# Mutating a nanobody against UPF0102 protein Q8A57_03615

The target was UPF0102 protein Q8A57_03615 from Gammaproteobacteria.

Target sequence: MIFSIKPKHRKLQNPSAGAMAENRARSWLEKQGLQLLEKNYRTTRGEIDLIMQDGDTLVFVEVRMRQNERFATAAQSIDHRKQQRIISTAQHYLQAQGLWEKIPCRFDAICLQRDTDNGNGYRVEWLQNAFS

Starting nanobody, numbered sequentially along the chain: DVQLVESGGGLVQPGGSLRLSCAASGDDFNILLMGWYRQAPGKQRELVATITRNGGTDYADSVKGRFTISRDNAKNTVYLQMNSLRPEDTAVYYCNAHIYTASRPLGQYWGQGTLVTVSS

Predicted structure:
């Protein structure tokens, strides 16, 4: 009997709630004119939730889901160590694609919050250039 | 510059299978994303499937479970295996890619299309 071997993915599937948040953020950004190039790009250094194209710029996106508005904005909730891991992972992506120092890049954050006034809606906070 | 060339279209009966291929050629390019779109007569072009360089796939709901996208990075080629074909799958199928070149760092490219006809 030959086992069917799935291709090895470098990314692990997120929990169901996390995957839904990423899909909502992706769809929302696509409506803003961005194009998905890669999702859940993972290395031993860290993970990037979404890698998007915005015109001539590569955009590395961190997605967050919040249950209420008790805490800081999306940018304020990404601590410095997390930021450095995202930057390091983005550098790995650029090098692997042959794009290092060849293409403008930025780091964005998306925070999704369930709209308590509308049980089926989400509020989206999109911070362009959230860190560097 | 970079060109995309599709092949593999044709006439097939319902329930049949076809395999589309799309090869990219040119000087000094890197493919970031490849995919297939289709356009039926009188309709807008719609996404069928995409595949990232790392193998992540997405499919339109109408083709999930019947179509499989794959790529050979060494050959700069993307494939669409189409099984259980239906008359509704009749369309011109277009290869699409997002490609880095020095002169066009995040260019979007389209093939000329290949016709798939599913008819009894």
């Amino acid at each position: 009997m030959i086992f069917s071997i799935k291709p090895k993915h470098r990314k692990l599937q997120n929990p169901s709630a996390g995957a839904m948040a990423e899909n909502r953020a992706r769809s929302w950004l696509e409506k803003q004119g961005l194009q998905l190039l890669e999702k859940n790009y993972r290395t031993t250094r860290g993970e990037i939730d979404l890698i998007m194209q915005d015109g001539d710029t590569l955009v590395f996106v961190e997605v967050r889901m919040r249950q209420n508005e008790r805490f800081a904005t999306a940018a304020q909730s990404i601590d410095h160590r997390k930021q450095q891991r995202i930057i390091s992972t983005a550098q790995h992506y650029l090098q692997a694609q042959g794009l290092w120092e060849k293409i403008p890049c930025r780091f964005d954050a998306i925070c999704l919050q369930r709209d308590t006034d509308n049980g089926n809606g989400y509020r989206v906070e999109w911070l362009q250039n959230a860190f560097s | 510059d970079v060109q995309l060339v599709e092949s593999g279209g044709g006439l097939v009966q319902p329930g049949g299978s076809l395999r589309l291929s799309c090869a990219a050629s040119g000087d000094d390019f890197n493919i970031l994303l490849m995919g297939w779109y289709r356009q039926a007569p009188g309709k807008q072009r719609e996404l069928v499937a995409t595949i990232t360089r790392n193998g992540g796939t997405d499919y339109a709901d109408s083709v999930k479970g019947r179509f499989t996208i794959s790529r050979d990075n060494a050959k700069n080629t993307v494939y669409l295996q189409m099984n259980s074909l239906r008359p509704e799958d009749t369309a011109v199928y277009y290869c699409n890619a997002h490609i880095y070149t020095a002169s066009r760092p995040l260019g979007q490219y389209w093939g000329q299309g290949t016709l798939v006809t599913v008819s009894s």

None of these binders was made or assayed; all structures and binding effects are predictions.

## Step 1: N54F and P105L

Owing to N54F and P105L, the predicted complex weakened sharply. In the binder, Asn54 of CDR2 had hydrogen-bonded to target Glu38 and touched Tyr41, while Pro105 of CDR3 had rested on target Ile103. The variant could not be placed reliably, so its contacts offered no explanation. The starting design remained the baseline.

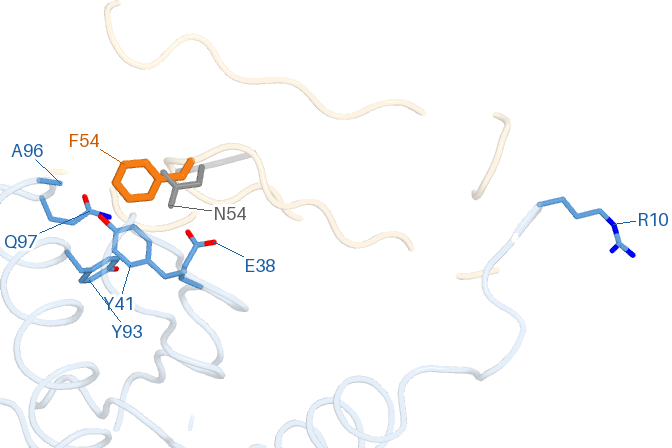
N54F, with the old side chain gray, the new one orange, and target residues including Glu38, Tyr41 and Tyr93 blue. Here and below, any dashes link polar atoms that lie close in one sampled model; the text goes by what most predictions agree on, which may be fewer bonds.

## Step 2: T52K and D58E

Per the model, T52K and D58E in CDR2 probably lowered affinity greatly. Binder Thr52 had lain against target Leu37 and hydrogen-bonded to Glu38, and binder Asp58 had formed salt bridges with target Arg26 and Lys39. No convincing pose emerged. Both new charges looked complementary to the target, so the longer side chains may simply not have fitted.

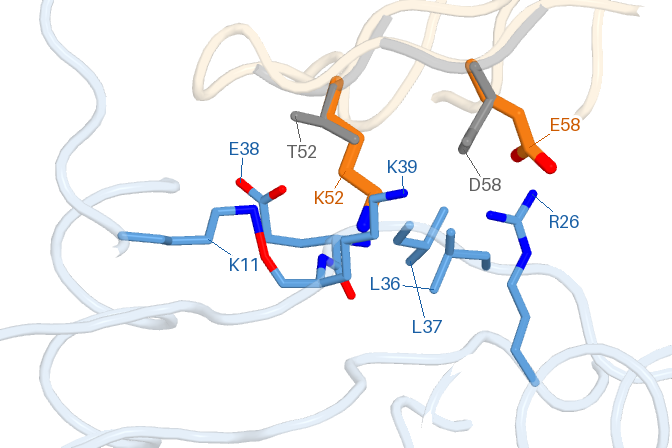
T52K and D58E, laid onto the baseline pose near target Arg26, Glu38 and Lys39.

## Step 3: L33Y and T52L

Introduced into the binder, L33Y and T52L gave a predicted affinity that was badly compromised, with no dependable docking. Binder Leu33 in CDR1 had touched target Gln35. Tyrosine added bulk there, and leucine at 52 removed the hydroxyl suited to target Glu38; either could have been responsible.

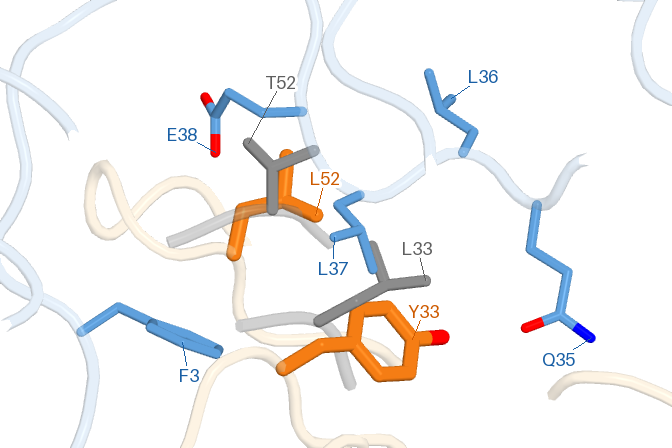
T52L and L33Y beside target Gln35, Leu37 and Glu38.

## Step 4: N54F and H98F

With N54F and H98F, the modelled complex strengthened, and this became the baseline. Binder Phe54 hydrogen-bonded to target Glu38 through its backbone and reached beyond Tyr41 to the helical Tyr93 and Ala96. In CDR3, Phe98 lay on target Gln35 and Leu37 as histidine had, but gave up the hydrogen bond to Gln53.

Extra nonpolar burial plausibly outweighed that loss, though neither mutation was tried alone. Since Phe54 was accommodated here, P105L became the likelier culprit in step 1.

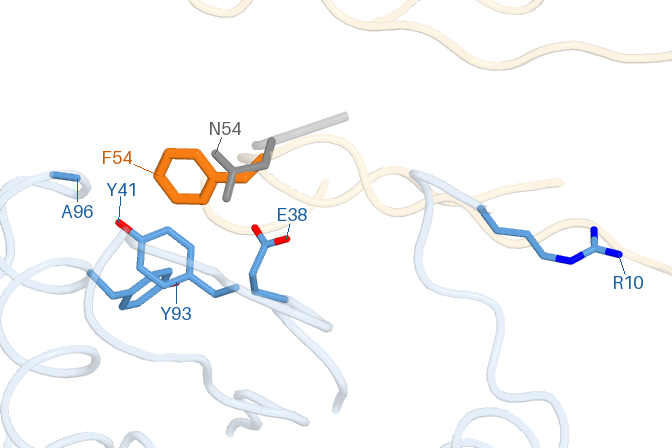
N54F among target Glu38, Tyr41, Tyr93 and Ala96.

## Step 5: T52A and F54T

According to the model, T52A and F54T probably cost much of the affinity. Alanine could not supply binder Thr52's hydroxyl to target Glu38, and threonine at 54 presumably fell short of target Tyr93 and Ala96. The variant found no settled position, and both mutations were dropped.

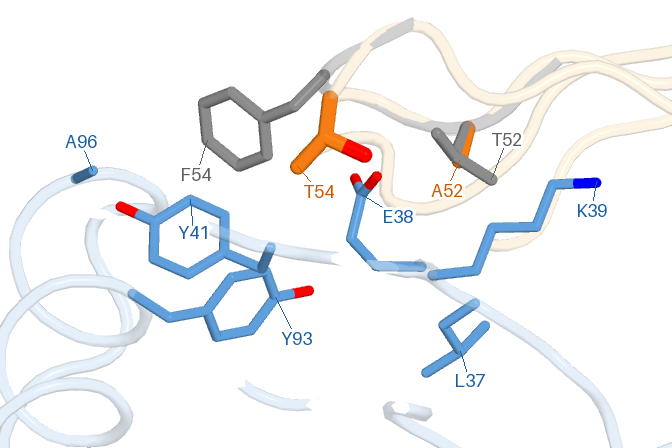
F54T and T52A, superimposed on the baseline pose by target Glu38, Tyr41 and Tyr93.

## Step 6: G56Y and F98Y

Placed in the binder, G56Y and F98Y left the predicted affinity severely reduced. Binder Gly56 in CDR2 had only grazed target Glu38 and Lys39, whereas tyrosine hydrogen-bonded to Arg26 and leaned on Leu36 and Lys39. Binder Tyr98 added contact with target Gln53.

However, target Lys39 lost its salt bridge to binder Asp58 and its hydrogen bond to the backbone of binder Thr57, and Phe54 slipped off target Ala96. The new contacts seemed to displace more valuable ones.

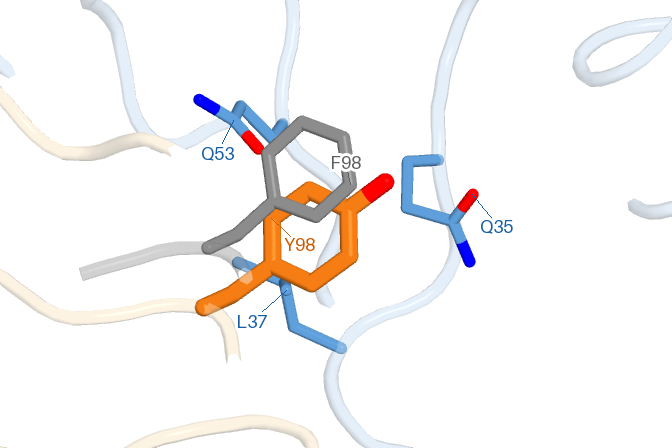
F98Y against target Gln35, Leu37 and Gln53.

## Step 7: F54D and G56R

Following F54D and G56R, the computed complex became far weaker, and the binder docked differently. Its Asp54 made no lasting contact, while Arg56 hydrogen-bonded to the backbone of target Glu101 instead of sitting by Lys39. A carboxylate was probably unwelcome where Phe54 had been, among the target's tyrosines and next to acidic Glu38.

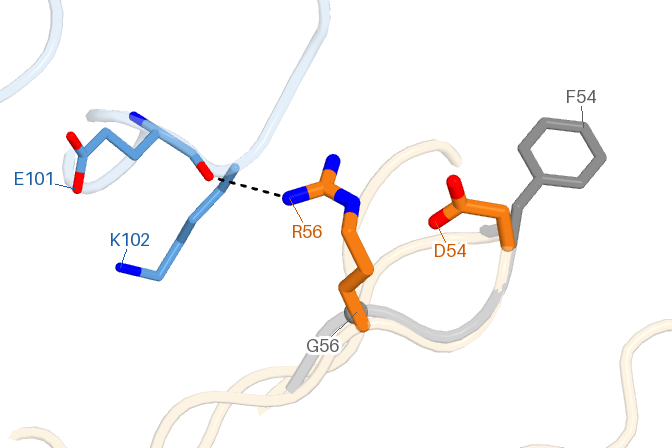
F54D and G56R near target Glu101 and Lys102, with the old binder laid onto the new pose.

## Step 8: F98L and L106A

Per the model, F98L and L106A in CDR3 probably cut affinity steeply, and the binding mode became uncertain. Binder Phe98 had covered target Gln35 and Leu37, and Leu106 had nestled against target Gln53, Asp56 and Ile103. Shrinking both likely left this surface poorly filled.

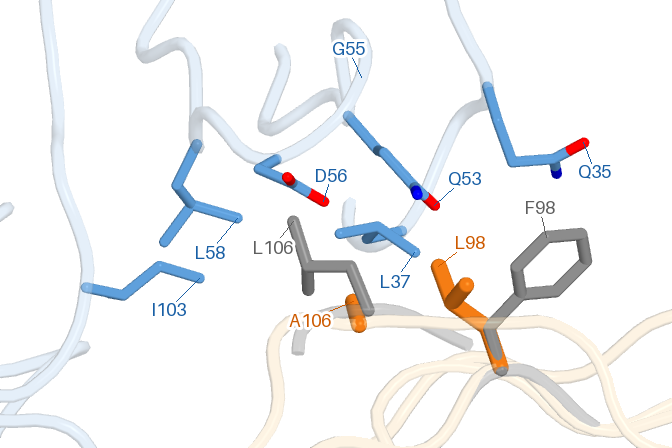
L106A and F98L, overlaid on the baseline pose with target Leu37, Gln53 and Ile103.

## Step 9: F54R and F98L

Introduced together, F54R and F98L gave a much poorer expected affinity and no trustworthy pose. The binder lost the rings that had met target Tyr41 and Tyr93 on one side and Leu37 on the other. Any attraction between arginine and target Glu38 apparently failed to compensate.

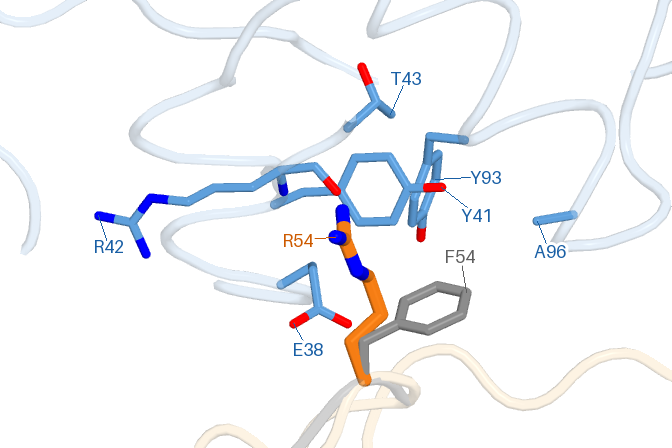
F54R, set onto the baseline pose near target Glu38, Tyr41 and Arg42.

## Step 10: R53P and F98L

Owing to R53P and F98L, the predicted complex weakened greatly and lacked a clear orientation. Binder Arg53 in CDR2 had hydrogen-bonded to target Gln97 and, through its backbone, to Glu38. Proline has no amide hydrogen and may have distorted the loop. Yet every variant carrying Leu98 fared badly, so proline could not be singled out.

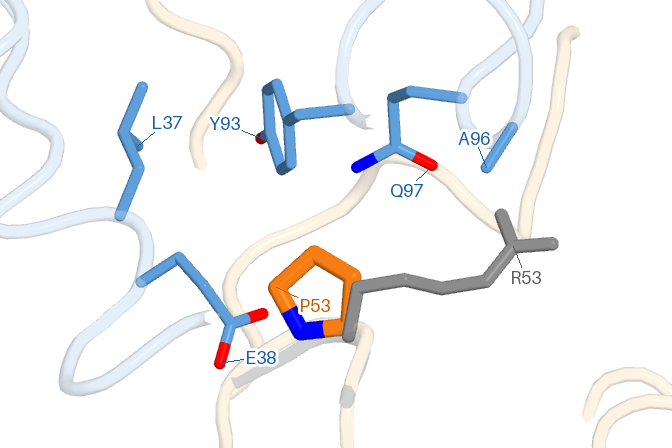
R53P, laid onto the baseline pose beside target Glu38 and Gln97.

## Step 11: F54M and L106I

The model suggested that F54M and L106I probably lowered affinity. Both binder residues kept their backbone hydrogen bonds. Met54 still touched target Glu38 and Tyr41 but no longer Tyr93 or Ala96, and Ile106 held target Gln53 and Ile103 but lost Asp56. A flexible chain may have been a poor substitute for the ring against the helix. The step 4 baseline stood.

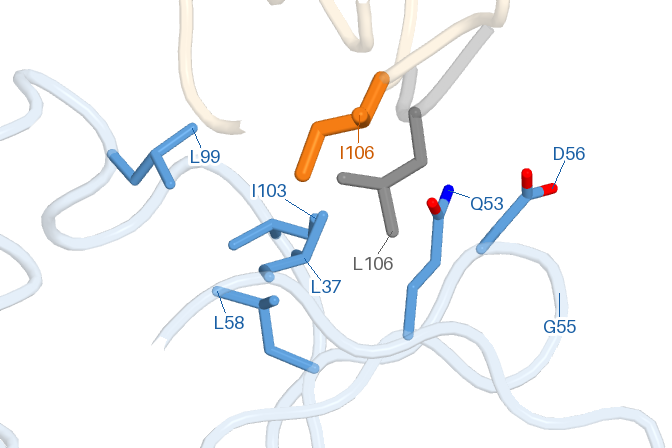
L106I near target Gln53, Asp56 and Ile103.

## Step 12: L32P and F98H

Built into the binder, L32P and F98H gave a heavily compromised predicted affinity, without a credible pose. Binder Leu32 in CDR1 had lain against target Leu37 and Gln97. His98 undid part of step 4 but had docked well in the starting design, so I suspected proline, which both removed packing surface and constrained the backbone.

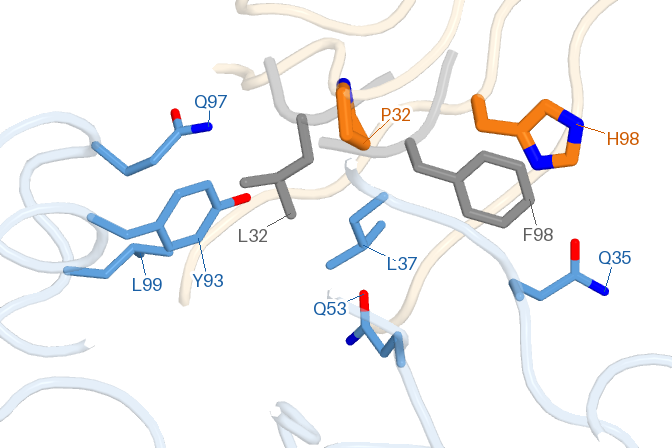
L32P and F98H with target Gln35, Leu37, Gln53 and Gln97.

## Step 13: L32F and S103G

With L32F and S103G, the modelled complex weakened drastically, and its geometry was unresolved. Phenylalanine may have been too large for binder Leu32's place by target Leu37 and Gln97. Binder Ser103 had made no persistent contact, but glycine could have loosened CDR3.

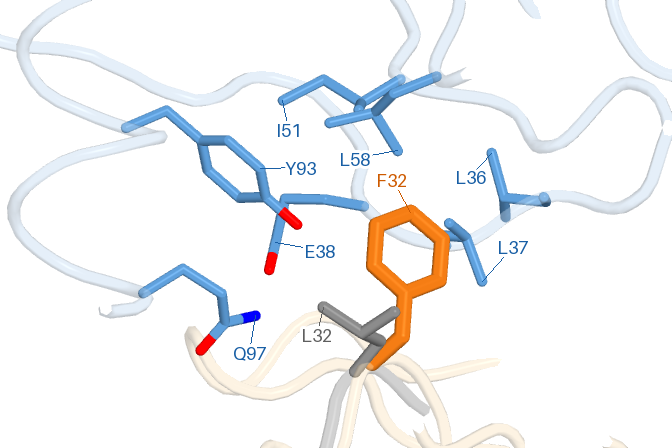
L32F, superimposed on the baseline pose among target Leu37, Tyr93 and Gln97.

## Step 14: N30Q and G56S

Per the model, N30Q and G56S probably boosted affinity, and both entered the baseline. Binder Ser56 settled against target Lys39, which glycine had only brushed. In CDR1, Gln30 lost asparagine's hydrogen bond to the backbone of target Gln97 and merely skimmed the surface, but the backbone of binder Ile31 now bonded to Gln97.

Elsewhere, binder Phe98 and Leu106 gained contact with target Gln53 and Thr57, respectively, while the binder's Arg53 and its own Thr57 lost hydrogen bonds. These exchanges did not reveal which mutation helped.

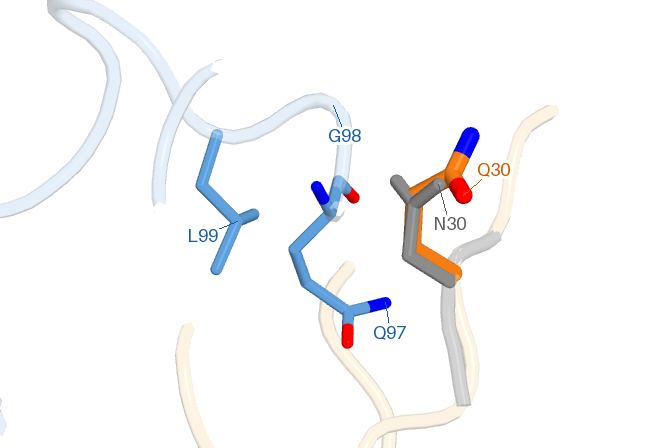
N30Q beside target Gln97, Gly98 and Leu99.

## Step 15: R53S and Y100V

Introduced into this baseline, R53S and Y100V gave a far lower computed affinity. Binder Ser53 hydrogen-bonded to target Gln97 where arginine had packed. In CDR3, Val100 still touched target Leu99 but lacked tyrosine's reach to Lys102. Binder Gln30 gained hydrogen bonds, yet Leu32 came off target Leu37 and Phe54 off target Ala96. The polar gains apparently did not repay the lost packing.

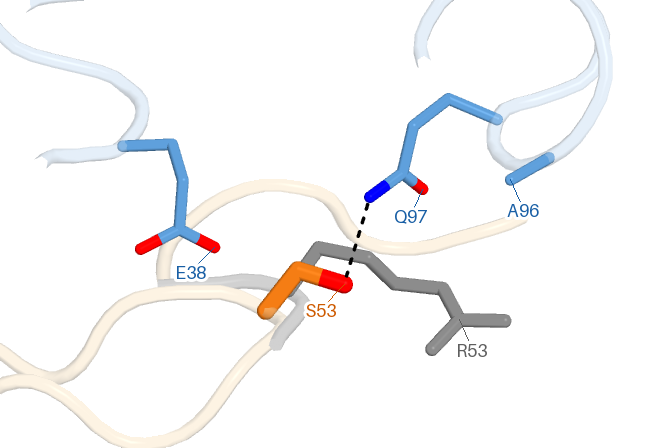
R53S near target Glu38, Ala96 and Gln97.

## Step 16: L32K and D58N

As a result of L32K and D58N, the predicted complex weakened severely, with no reliable arrangement. Lysine would have put a charge beside the target's nonpolar Leu37, and asparagine removed the charge that had paired with target Arg26 and Lys39. Either might have been enough, and neither was kept.

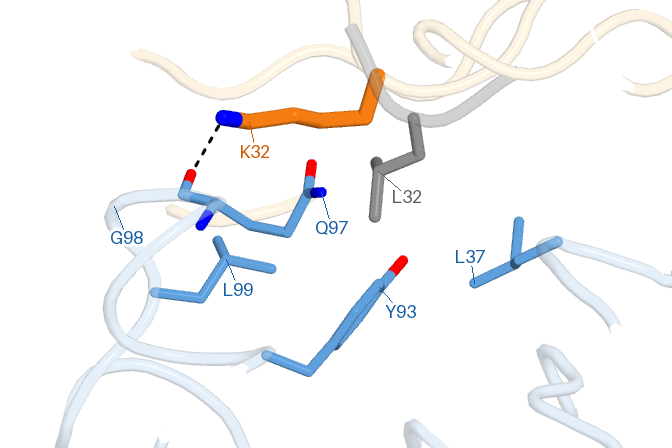
L32K with target Leu37, Tyr93, Gln97 and Leu99.

## Step 17: I31L and L106I

By the model's estimate, I31L and L106I probably raised affinity, and both were kept. Binder Leu31 preserved the backbone hydrogen bond to target Gln97. Ile106 held target Gln53 and Ile103, trading Asp56, Thr57 and Leu58 for Leu37. Binder Leu33 also reached Leu37, and Ser56 hydrogen-bonded to the backbone of target Lys39, although Phe98 left target Gln53.

Closer packing around Leu37 may explain the gain. L106I had also appeared in step 11, which pointed to F54M as the liability there, albeit on a different baseline.

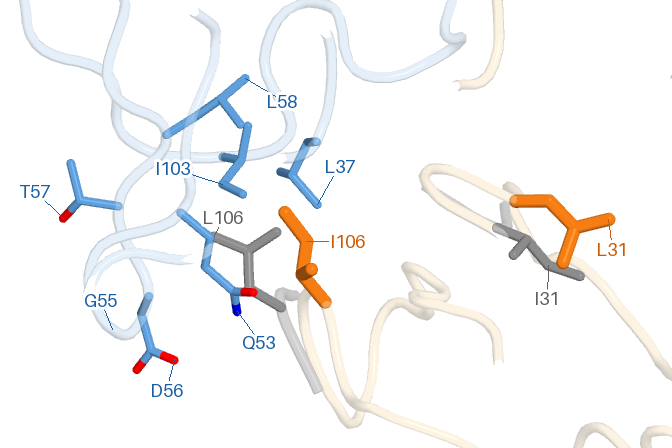
L106I and I31L, with target residues including Leu37, Gln53 and Ile103.

## What the target wants from a binder

The best design came from step 17 and carried N30Q, I31L, N54F, G56S, H98F and L106I. It was predicted to bind far better than the start, through a confidently modelled interface.

Final sequence: DVQLVESGGGLVQPGGSLRLSCAASGDDFQLLLMGWYRQAPGKQRELVATITRFGSTDYADSVKGRFTISRDNAKNTVYLQMNSLRPEDTAVYYCNAFIYTASRPIGQYWGQGTLVTVSS

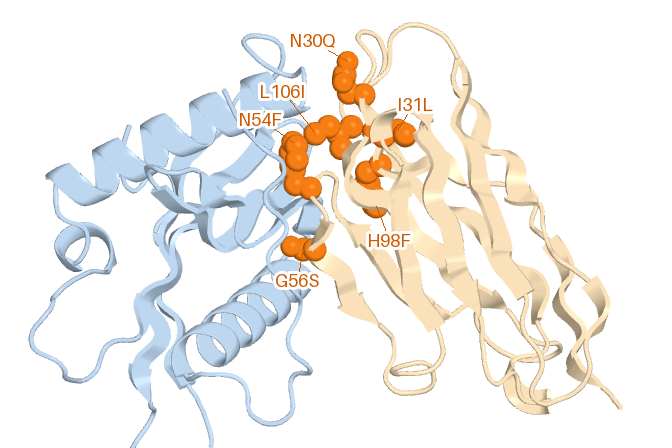
The whole final complex, with the target pale blue, the binder pale orange and the mutated side chains as orange spheres.

The predictions favored a snug nonpolar surround for target Leu37, made by binder Leu32, Leu33, Phe98 and Ile106. They also favored aromatic rings at binder 54, against target Tyr41, Tyr93 and Ala96, and at binder 100, against target Leu99 and Lys102. The preferred polar side chains were short: Thr52 for target Glu38, Ser56 for target Lys39, and Asp58 for target Arg26 and Lys39. Backbone hydrogen bonds from binder 31, 54 and 106 completed the interface.

Because mutations came in pairs, the warnings are tentative. The predictions disfavored replacing binder Leu32, Thr52 or Asp58, putting charge at 54 or bulk at 56, and using leucine or tyrosine at 98. They also went against variants that gained hydrogen bonds at the expense of established packing or salt bridges.